The target is a nucleotidyltransferase domain protein from Tepidimonas. The site is mostly helical, with acidic, basic and hydrophobic side chains spread over two stretches of the sequence, and the binder is an antibody Fv. All structures and binding effects below were predicted by computation, and none was measured.

Target sequence: MLGAVLRYEVESMDRDDILDTLRRQRALLAERFGVRAIALFGSQARGDATPSSDIDLLVELDPAHRTLRNYFQLRDHLQQALGSPVDMSTPDALKPAIRHRVQSEAIYA

Starting Fv: VH: QVQLVQSGAEVKKPGASVKVSCKASGYTFTDGYIHWVRQAPGQGLEWMGYINPKSGKPKYNEKFKGKATMTSDTSASTAYMELSSLRSDDTAVYYCARHSDSGYYGLAYWGQGTTVTVSS VL: DIVMTQSPSTLSASVGDRVTITCKASQSISFLLAWYQQKPGKAPKLLISDADYLQSGVPSRFSGSGSGTEFTLTISSLQPDDFATYFCQQDSGGRFTFGQGTKLEIK

The predicted pose of the binder on its target:
Amino acid sequence: MLGAVLRYEVESMDRDDILDTLRRQRALLAERFGVRAIALFGSQARGDATPSSDIDLLVELDPAHRTLRNYFQLRDHLQQALGSPVDMSTPDALKPAIRHRVQSEAIYA
Amino acid sequence: QVQLVQSGAEVKKPGASVKVSCKASGYTFTDGYIHWVRQAPGQGLEWMGYINPKSGKPKYNEKFKGKATMTSDTSASTAYMELSSLRSDDTAVYYCARHSDSGYYGLAYWGQGTTVTVSS
Amino acid sequence: DIVMTQSPSTLSASVGDRVTITCKASQSISFLLAWYQQKPGKAPKLLISDADYLQSGVPSRFSGSGSGTEFTLTISSLQPDDFATYFCQQDSGGRFTFGQGTKLEIK
């Protein structure tokens, strides 16, 4: 019965669905949150995610929008749009040890 | 210009099936998901699901799992929705639709609708 | 499940009137809301996406506002072409649901 209440989330988004959702919001994300670029990486991008996996997003913001308030507002928006917990990183916050791997697997919307 | 043209009206008996087609033109068919929306007489709009034409994978509103089957044929630039085990309450207009290209969401392109009438 | 409730269900108005239609979500949907116009025998027409973004070709007398749980569609000066049924639609978390509709009738 609980699955019927959240029908769409029972059929979790696959990689294509996530990218389609992000692409459909490109103008909104740029205008309201200062997003210059957004990409999917991690298990969702590699195709080895489980239904409980977080969605890993790499986000580039214009300088005027690089604030904690905008970061959390954007994350909350993306979680509502995607229906799953979102883990946002910026390129300059990536640890050097993983930077090449993240950038090589990233799929930009 | 983007255009979605649907197959014609159908009259069916209870228990039969029907397959509605939605032929797309004016864009690369695999670039946009095709959504299906129904409207029973005098009623509102009800989202049924979508098909990703690139992968061929559908996603369904749970209400329509087992009732609707959504497929596509990329060589014909056509999406299909089949309804099985028809009942009189399946009588409705069925629309196909696609999102805008503008980077703002919403179903911007609609087919003309296909009336399916199920009567005994 | 996210329930979208429109009010009023039916609205009678005259040409030149300012009308407002409200759509309420059972939980927050951010601004992931669209408005559609539908005339008898025709497919719905997208008017507004993302709560307030007016679609190309839609008259400027139409406007949308709201976020979270409460949204409005406003027609500033009603024209004869505006008598139709209006639907809101949410697309939060991939959960696509429509409001029940508001029929706008000539008084």

Binder residues carry H: or L: for the heavy or light chain, and unprefixed residues belong to the target. Numbering runs sequentially along each chain. Each mutant was built on, and compared with, the best design up to that point, which I call the template.

## Mutant 1: L:S92Y

L:Ser92, in CDR-L3, hydrogen-bonded to the backbone of Gln80. The tyrosine mutant was predicted to perform far worse against the target than the template and was dropped. It could not be placed reliably on the target, so it is only a guess that the rigid ring was too bulky here.

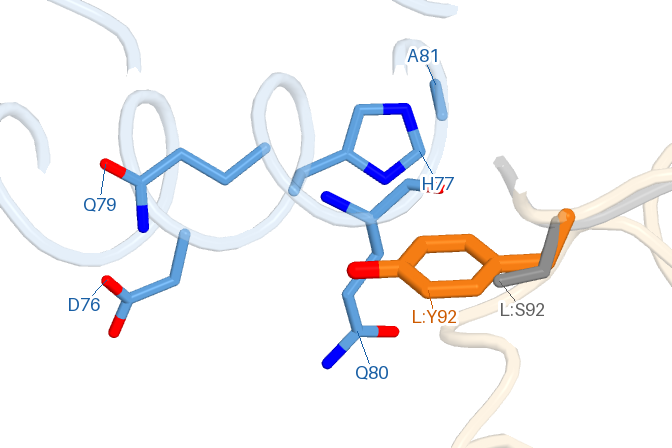
L:S92Y laid onto the template's pose near Gln80 and Ala81, with the old side chain gray, the new one orange and target residues blue. In every panel, a dashed line is a polar contact in that particular model; the text counts only contacts that most of the models share.

## Mutant 2: H:Y33V

H:Tyr33, in CDR-H1, lay against Asp17 and Asp20 and hydrogen-bonded to the Asp17 side chain and the backbones of Asp16 and Asp17. With valine, the modelled binder appeared to bind far less tightly, so the template stayed. No dependable pose emerged. A purely nonpolar side chain may be a poor neighbour for these aspartates, which need water or polar partners.

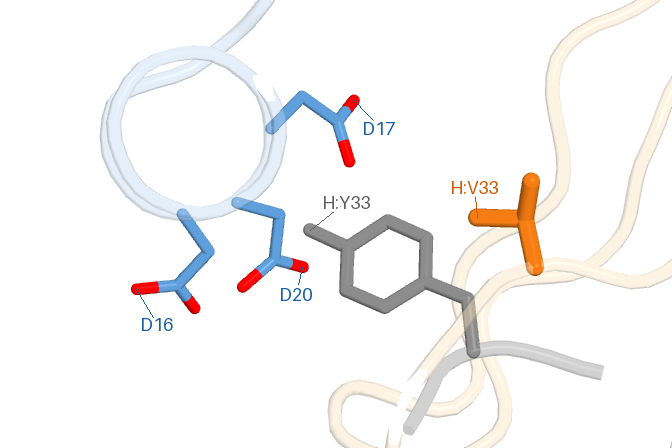
H:Y33V beside Asp16, Asp17 and Asp20.

## Mutant 3: H:Y104K

In CDR-H3, H:Tyr104 touched Ala27 and Leu28, hydrogen-bonded to Glu31 and shared a backbone hydrogen bond with Arg24. The model suggested that lysine left affinity about where it was, and the template was unchanged. Lysine kept the backbone bond and formed a salt bridge with Glu31, which perhaps offset the lost packing.

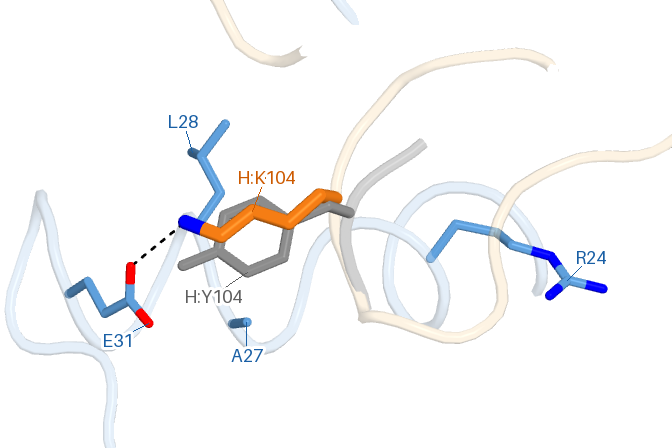
H:Y104K with Arg24, Ala27, Leu28 and Glu31.

## Mutant 4: H:Y33L

Leucine replaced H:Tyr33, the residue facing Asp16, Asp17 and Asp20. This binder fell far short of the template in predicted binding and was set aside. Its placement was too uncertain to read contacts from. Since leucine is larger than valine and also fared badly, the trouble may lie in their shared lack of a polar group.

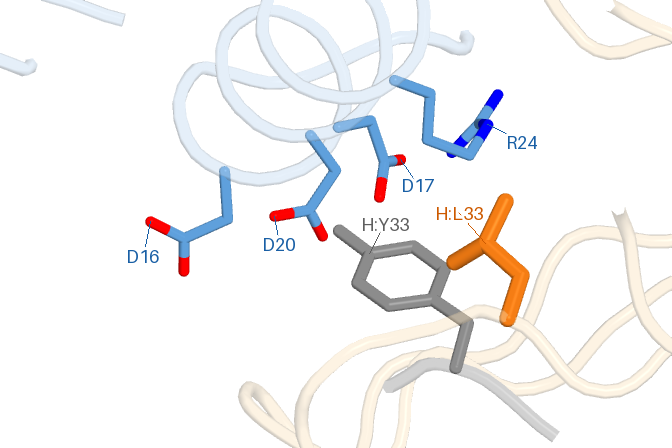
H:Y33L near Asp16, Asp17, Asp20 and Arg24.

## Mutant 5: L:F31E

L:Phe31, in CDR-L1, nestled among Leu28, Arg32, Phe33 and His77. Glutamate was expected to make binding neither stronger nor weaker, and it was not adopted. It traded that packing for a salt bridge with Arg32, while H:Lys59 lost its links to Ser12 and Asp17. The new charge pair may have compensated, or the ring may have contributed less than its contacts implied.

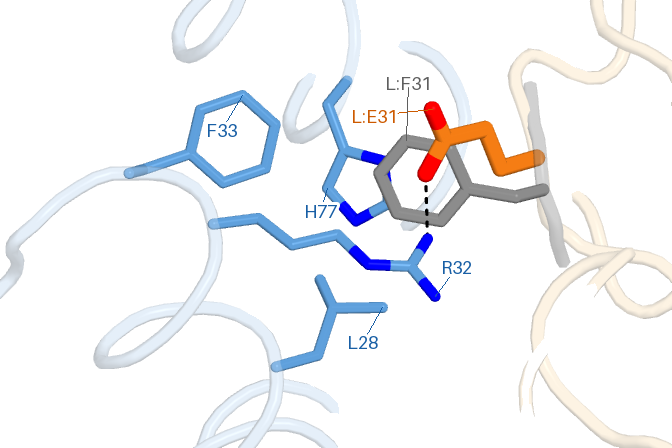
L:F31E among Leu28, Arg32, Phe33 and His77.

## Mutant 6: H:H99Y

H:His99, in CDR-H3, rested against Arg24. The tyrosine mutant was computed to perform on par with the template, which remained in place. The new ring contacted Glu31 and Arg32, but the Fv sat in a different pose, so this says little about how tyrosine would suit the original spot.

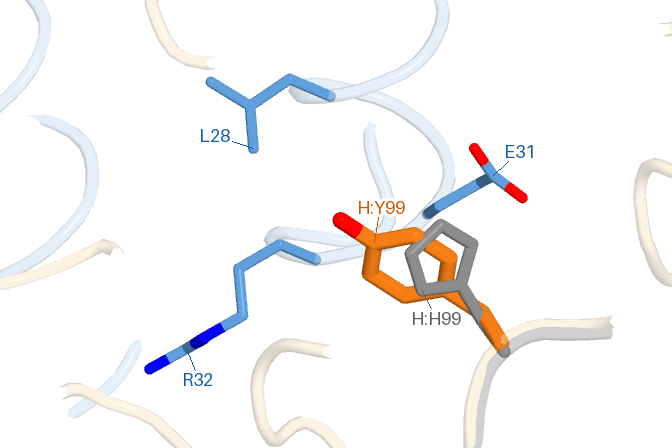
H:H99Y near Leu28, Glu31 and Arg32, with the template laid onto the new pose.

## Mutant 7: H:S55R

H:Ser55, in CDR-H2, only grazed Asp16. With arginine, the binder was predicted to bind less tightly, and serine was retained. Arginine made salt bridges with Asp16 and Asp20, and some hydrogen bonds formed elsewhere. However, H:Asn52 lost its bond to Asp16, H:Tyr33 lost part of its hold on Asp17, and H:Glu62 came close to the like-charged Glu11. Those disturbances probably outweighed the gains.

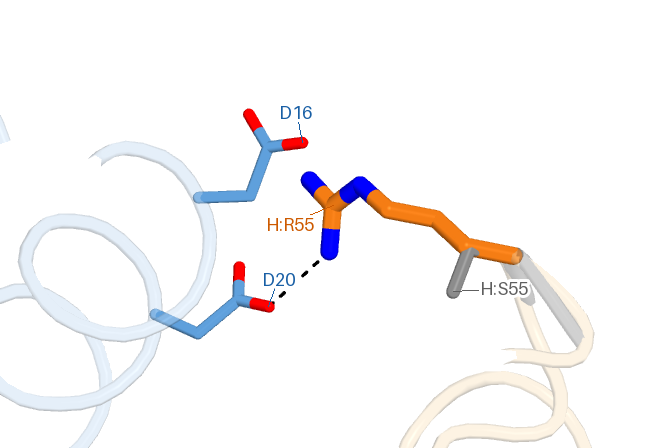
H:S55R beside Asp16 and Asp20, with the template laid onto the new pose.

## Mutant 8: H:Y105E

H:Tyr105, in CDR-H3, made only glancing contact with Arg24. The model put affinity higher with glutamate, and this mutant became the template. H:Glu105 lay against Arg24 and Gln25, forming a salt bridge with the first and a hydrogen bond with the second. H:Gly103 also gained a backbone bond to Leu28. A complementary charge at an underused position likely helped seat the loop on the helix.

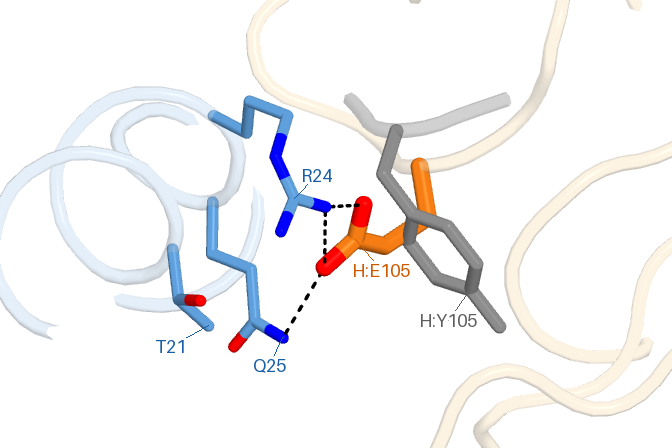
H:Y105E with Thr21, Arg24 and Gln25.

## Mutant 9: L:S92I

In the new template, L:Ser92 just brushed Gln80 and Ala81. The binder carrying isoleucine underperformed by a wide margin in predicted binding and was discarded. Isoleucine leaned on Gln80, but L:Phe31 came away from Leu28 and Phe33, and H:Gly103 lost its bond to Ala27. Fitting a branched side chain here may have shifted the wider interface.

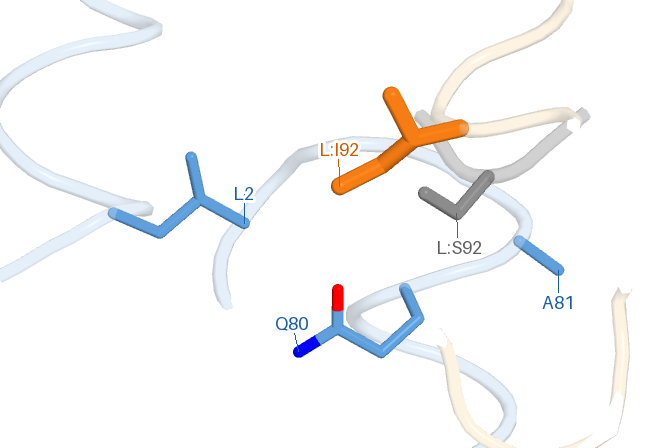
L:S92I near Leu2, Gln80 and Ala81.

## Mutant 10: L:G93Y

L:Gly93, in CDR-L3, formed backbone-to-backbone hydrogen bonds with Gln80 and Ala81. Tyrosine was expected to make binding much weaker, so glycine stayed. The bonds survived and the ring added packing against Gln80 and Gly83, so the contacts do not explain the drop. Possibly the loop needs a conformation that comes more easily to glycine.

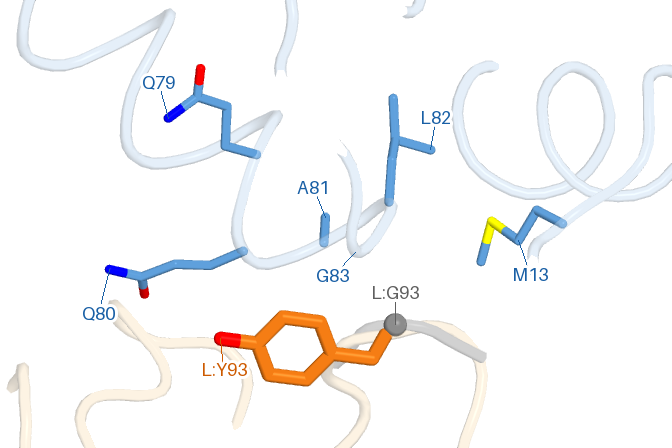
L:G93Y beside Gln80, Ala81 and Gly83.

## Mutant 11: H:G103W

H:Gly103, in CDR-H3, bonded through its backbone to the backbones of Ala27 and Leu28. The tryptophan mutant performed far worse than the template in the prediction and was not kept. Tryptophan lay against Arg23 and Arg26 without making those bonds, and both H:Tyr104 and L:Phe31 lost contact with Leu28. The large ring probably prevented the loop's close approach to the helix.

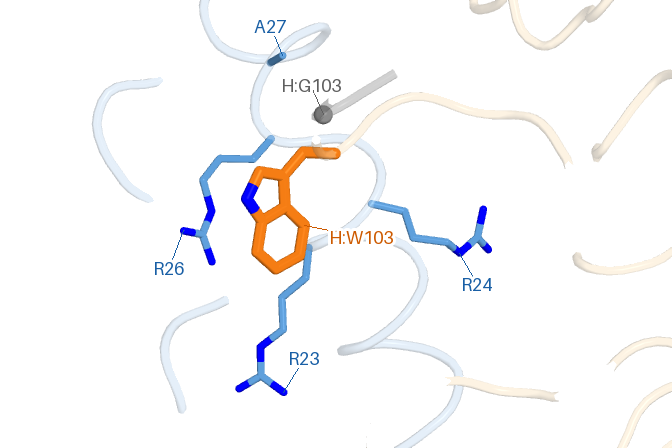
H:G103W with Arg23, Arg24, Arg26 and Ala27.

## Mutant 12: L:F31L

L:Phe31 still contacted Leu28, Arg32, Phe33 and His77. With leucine, the modelled binder appeared to bind more tightly, and the mutation joined H:Y105E in the template. Leucine touched only Arg32 and Phe33, so added contact cannot account for the gain. A smaller, more flexible hydrophobic side chain may fit more comfortably, and the earlier tolerance of glutamate also suggests that the ring was dispensable.

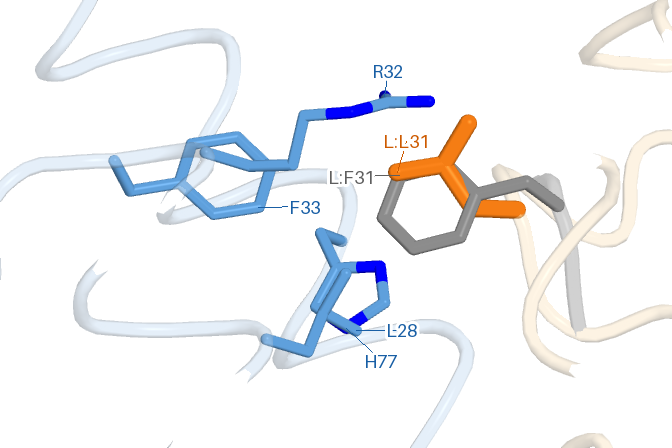
L:F31L among Leu28, Arg32, Phe33 and His77.

## Mutant 13: L:S92Q

In this template, L:Ser92 again hydrogen-bonded to the Gln80 backbone. The model suggested that glutamine left affinity essentially unchanged, and serine was kept. Glutamine rested on Gln80 without that bond, and H:Asn52 lost its bond to Asp16. Being polar, flexible and unbranched near the backbone, it may adapt where tyrosine and isoleucine could not.

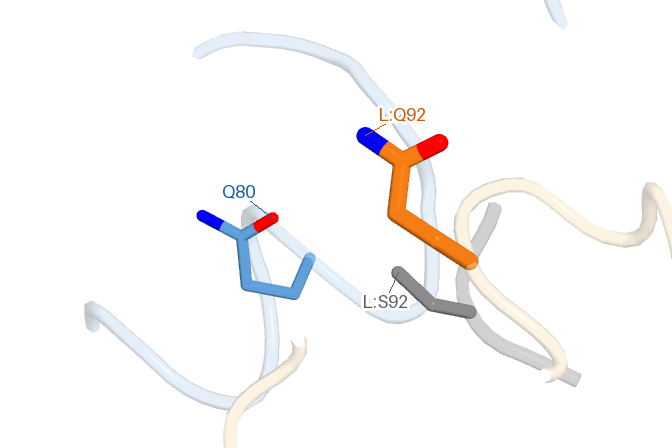
L:S92Q beside Gln80.

## Mutant 14: H:G103W

Tryptophan again replaced H:Gly103, the backbone partner of Ala27 and Leu28, this time with L:F31L present. The binder greatly underperformed the template in computed binding and was dropped. Tryptophan touched Arg26 and the backbone bonds disappeared, while H:Tyr104 left Leu28 and H:Tyr33 lost its bond to Asp16. A similar result on both templates supports the idea that there is too little room here.

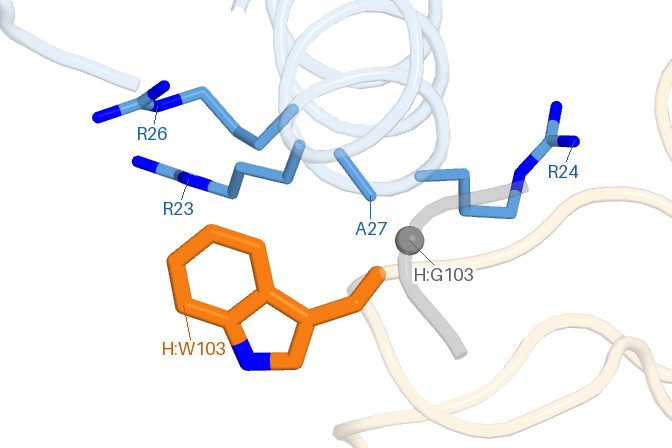
H:G103W near Arg23, Arg24, Arg26 and Ala27.

## Mutant 15: L:S28D

L:Ser28, in CDR-L1, scarcely reached Gln80. Aspartate was expected neither to strengthen nor to weaken binding, and the template stood. Its contact with Gln80 was just as marginal, so the added charge probably sat in solvent at the rim of the interface.

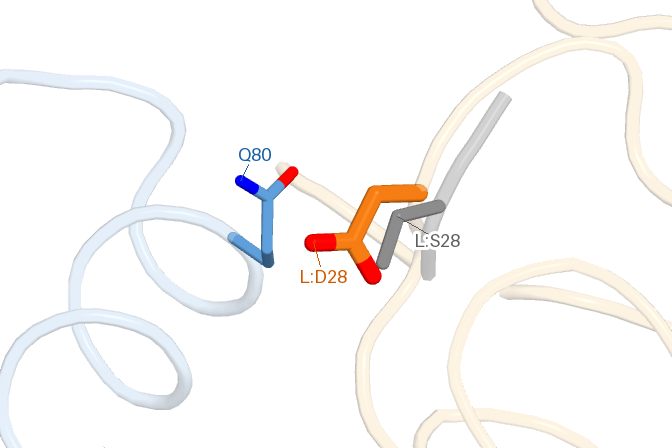
L:S28D near Gln80.

## Mutant 16: L:D52E

L:Asp52, in CDR-L2, formed a salt bridge with Arg32. The glutamate mutant was predicted to perform about as well as the template and was not carried forward. The bridge persisted, suggesting that either length of acid can serve. L:Tyr53 also met Leu28 and L:Asp91 paired with Arg24, without evident net benefit.

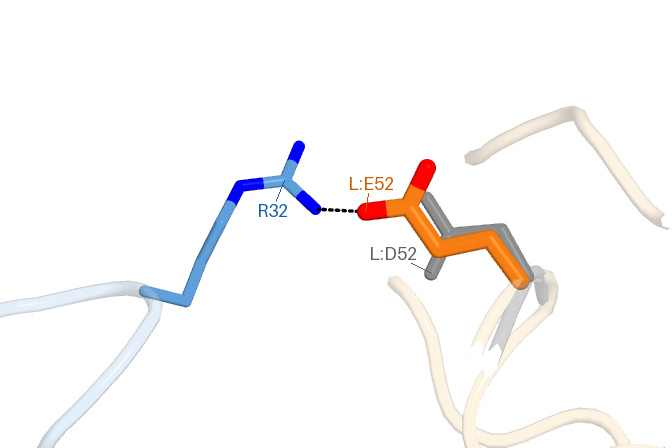
L:D52E beside Arg32.

## Mutant 17: H:Y33N

H:Tyr33 still hydrogen-bonded to Asp16 and Asp17 and lay against Asp17 and Asp20. With asparagine, the binder was predicted to bind about as tightly, and the template kept tyrosine. Asparagine made no lasting target contact and H:Asn52 lost its bond to Asp16, so the contacts leave this tolerance unexplained. Set beside valine and leucine, it hints that polarity matters more here than the ring does.

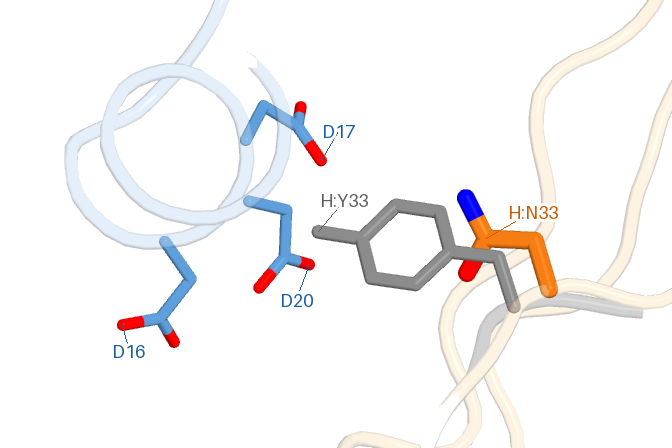
H:Y33N with Asp16, Asp17 and Asp20.

## The best design and what the target favors

The best design was H:Y105E + L:F31L, with predicted binding far better than that of the starting Fv.

Final Fv: VH: QVQLVQSGAEVKKPGASVKVSCKASGYTFTDGYIHWVRQAPGQGLEWMGYINPKSGKPKYNEKFKGKATMTSDTSASTAYMELSSLRSDDTAVYYCARHSDSGYEGLAYWGQGTTVTVSS VL: DIVMTQSPSTLSASVGDRVTITCKASQSISLLLAWYQQKPGKAPKLLISDADYLQSGVPSRFSGSGSGTEFTLTISSLQPDDFATYFCQQDSGGRFTFGQGTKLEIK

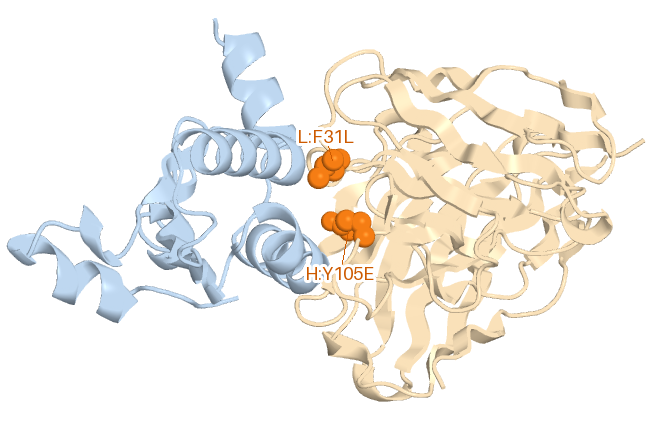
The final complex, with the target pale blue, the binder pale orange and the side chains of H:Y105E + L:F31L as orange spheres.

The predictions favor acidic side chains opposite the target's arginines: H:Glu105 for Arg24, and aspartate or glutamate at L:52 for Arg32. Against Arg32 and Phe33, they prefer leucine at L:31 to phenylalanine. Close backbone pairing also carries the modelled interface, with H:Gly103 on Ala27 and Leu28 and L:Gly93 on Gln80 and Ala81, while H:104 kept its backbone bond to Arg24 as either tyrosine or lysine.

Polar residues are favored at H:33, where tyrosine or asparagine suited the acidic patch, and at L:92, where serine or glutamine served. In the final model, H:Asn52, H:Lys57 and H:Lys59 also engaged that acidic patch, and L:Ser30 and L:Leu32 covered His77 and Gln80, although none of these was varied.

The predictions argue against large aromatics in place of either glycine, valine or leucine at H:33, tyrosine or isoleucine at L:92, and arginine at H:55. Several of those mutations added local contacts while the interface lost others, so a new contact is best judged together with what happens around it.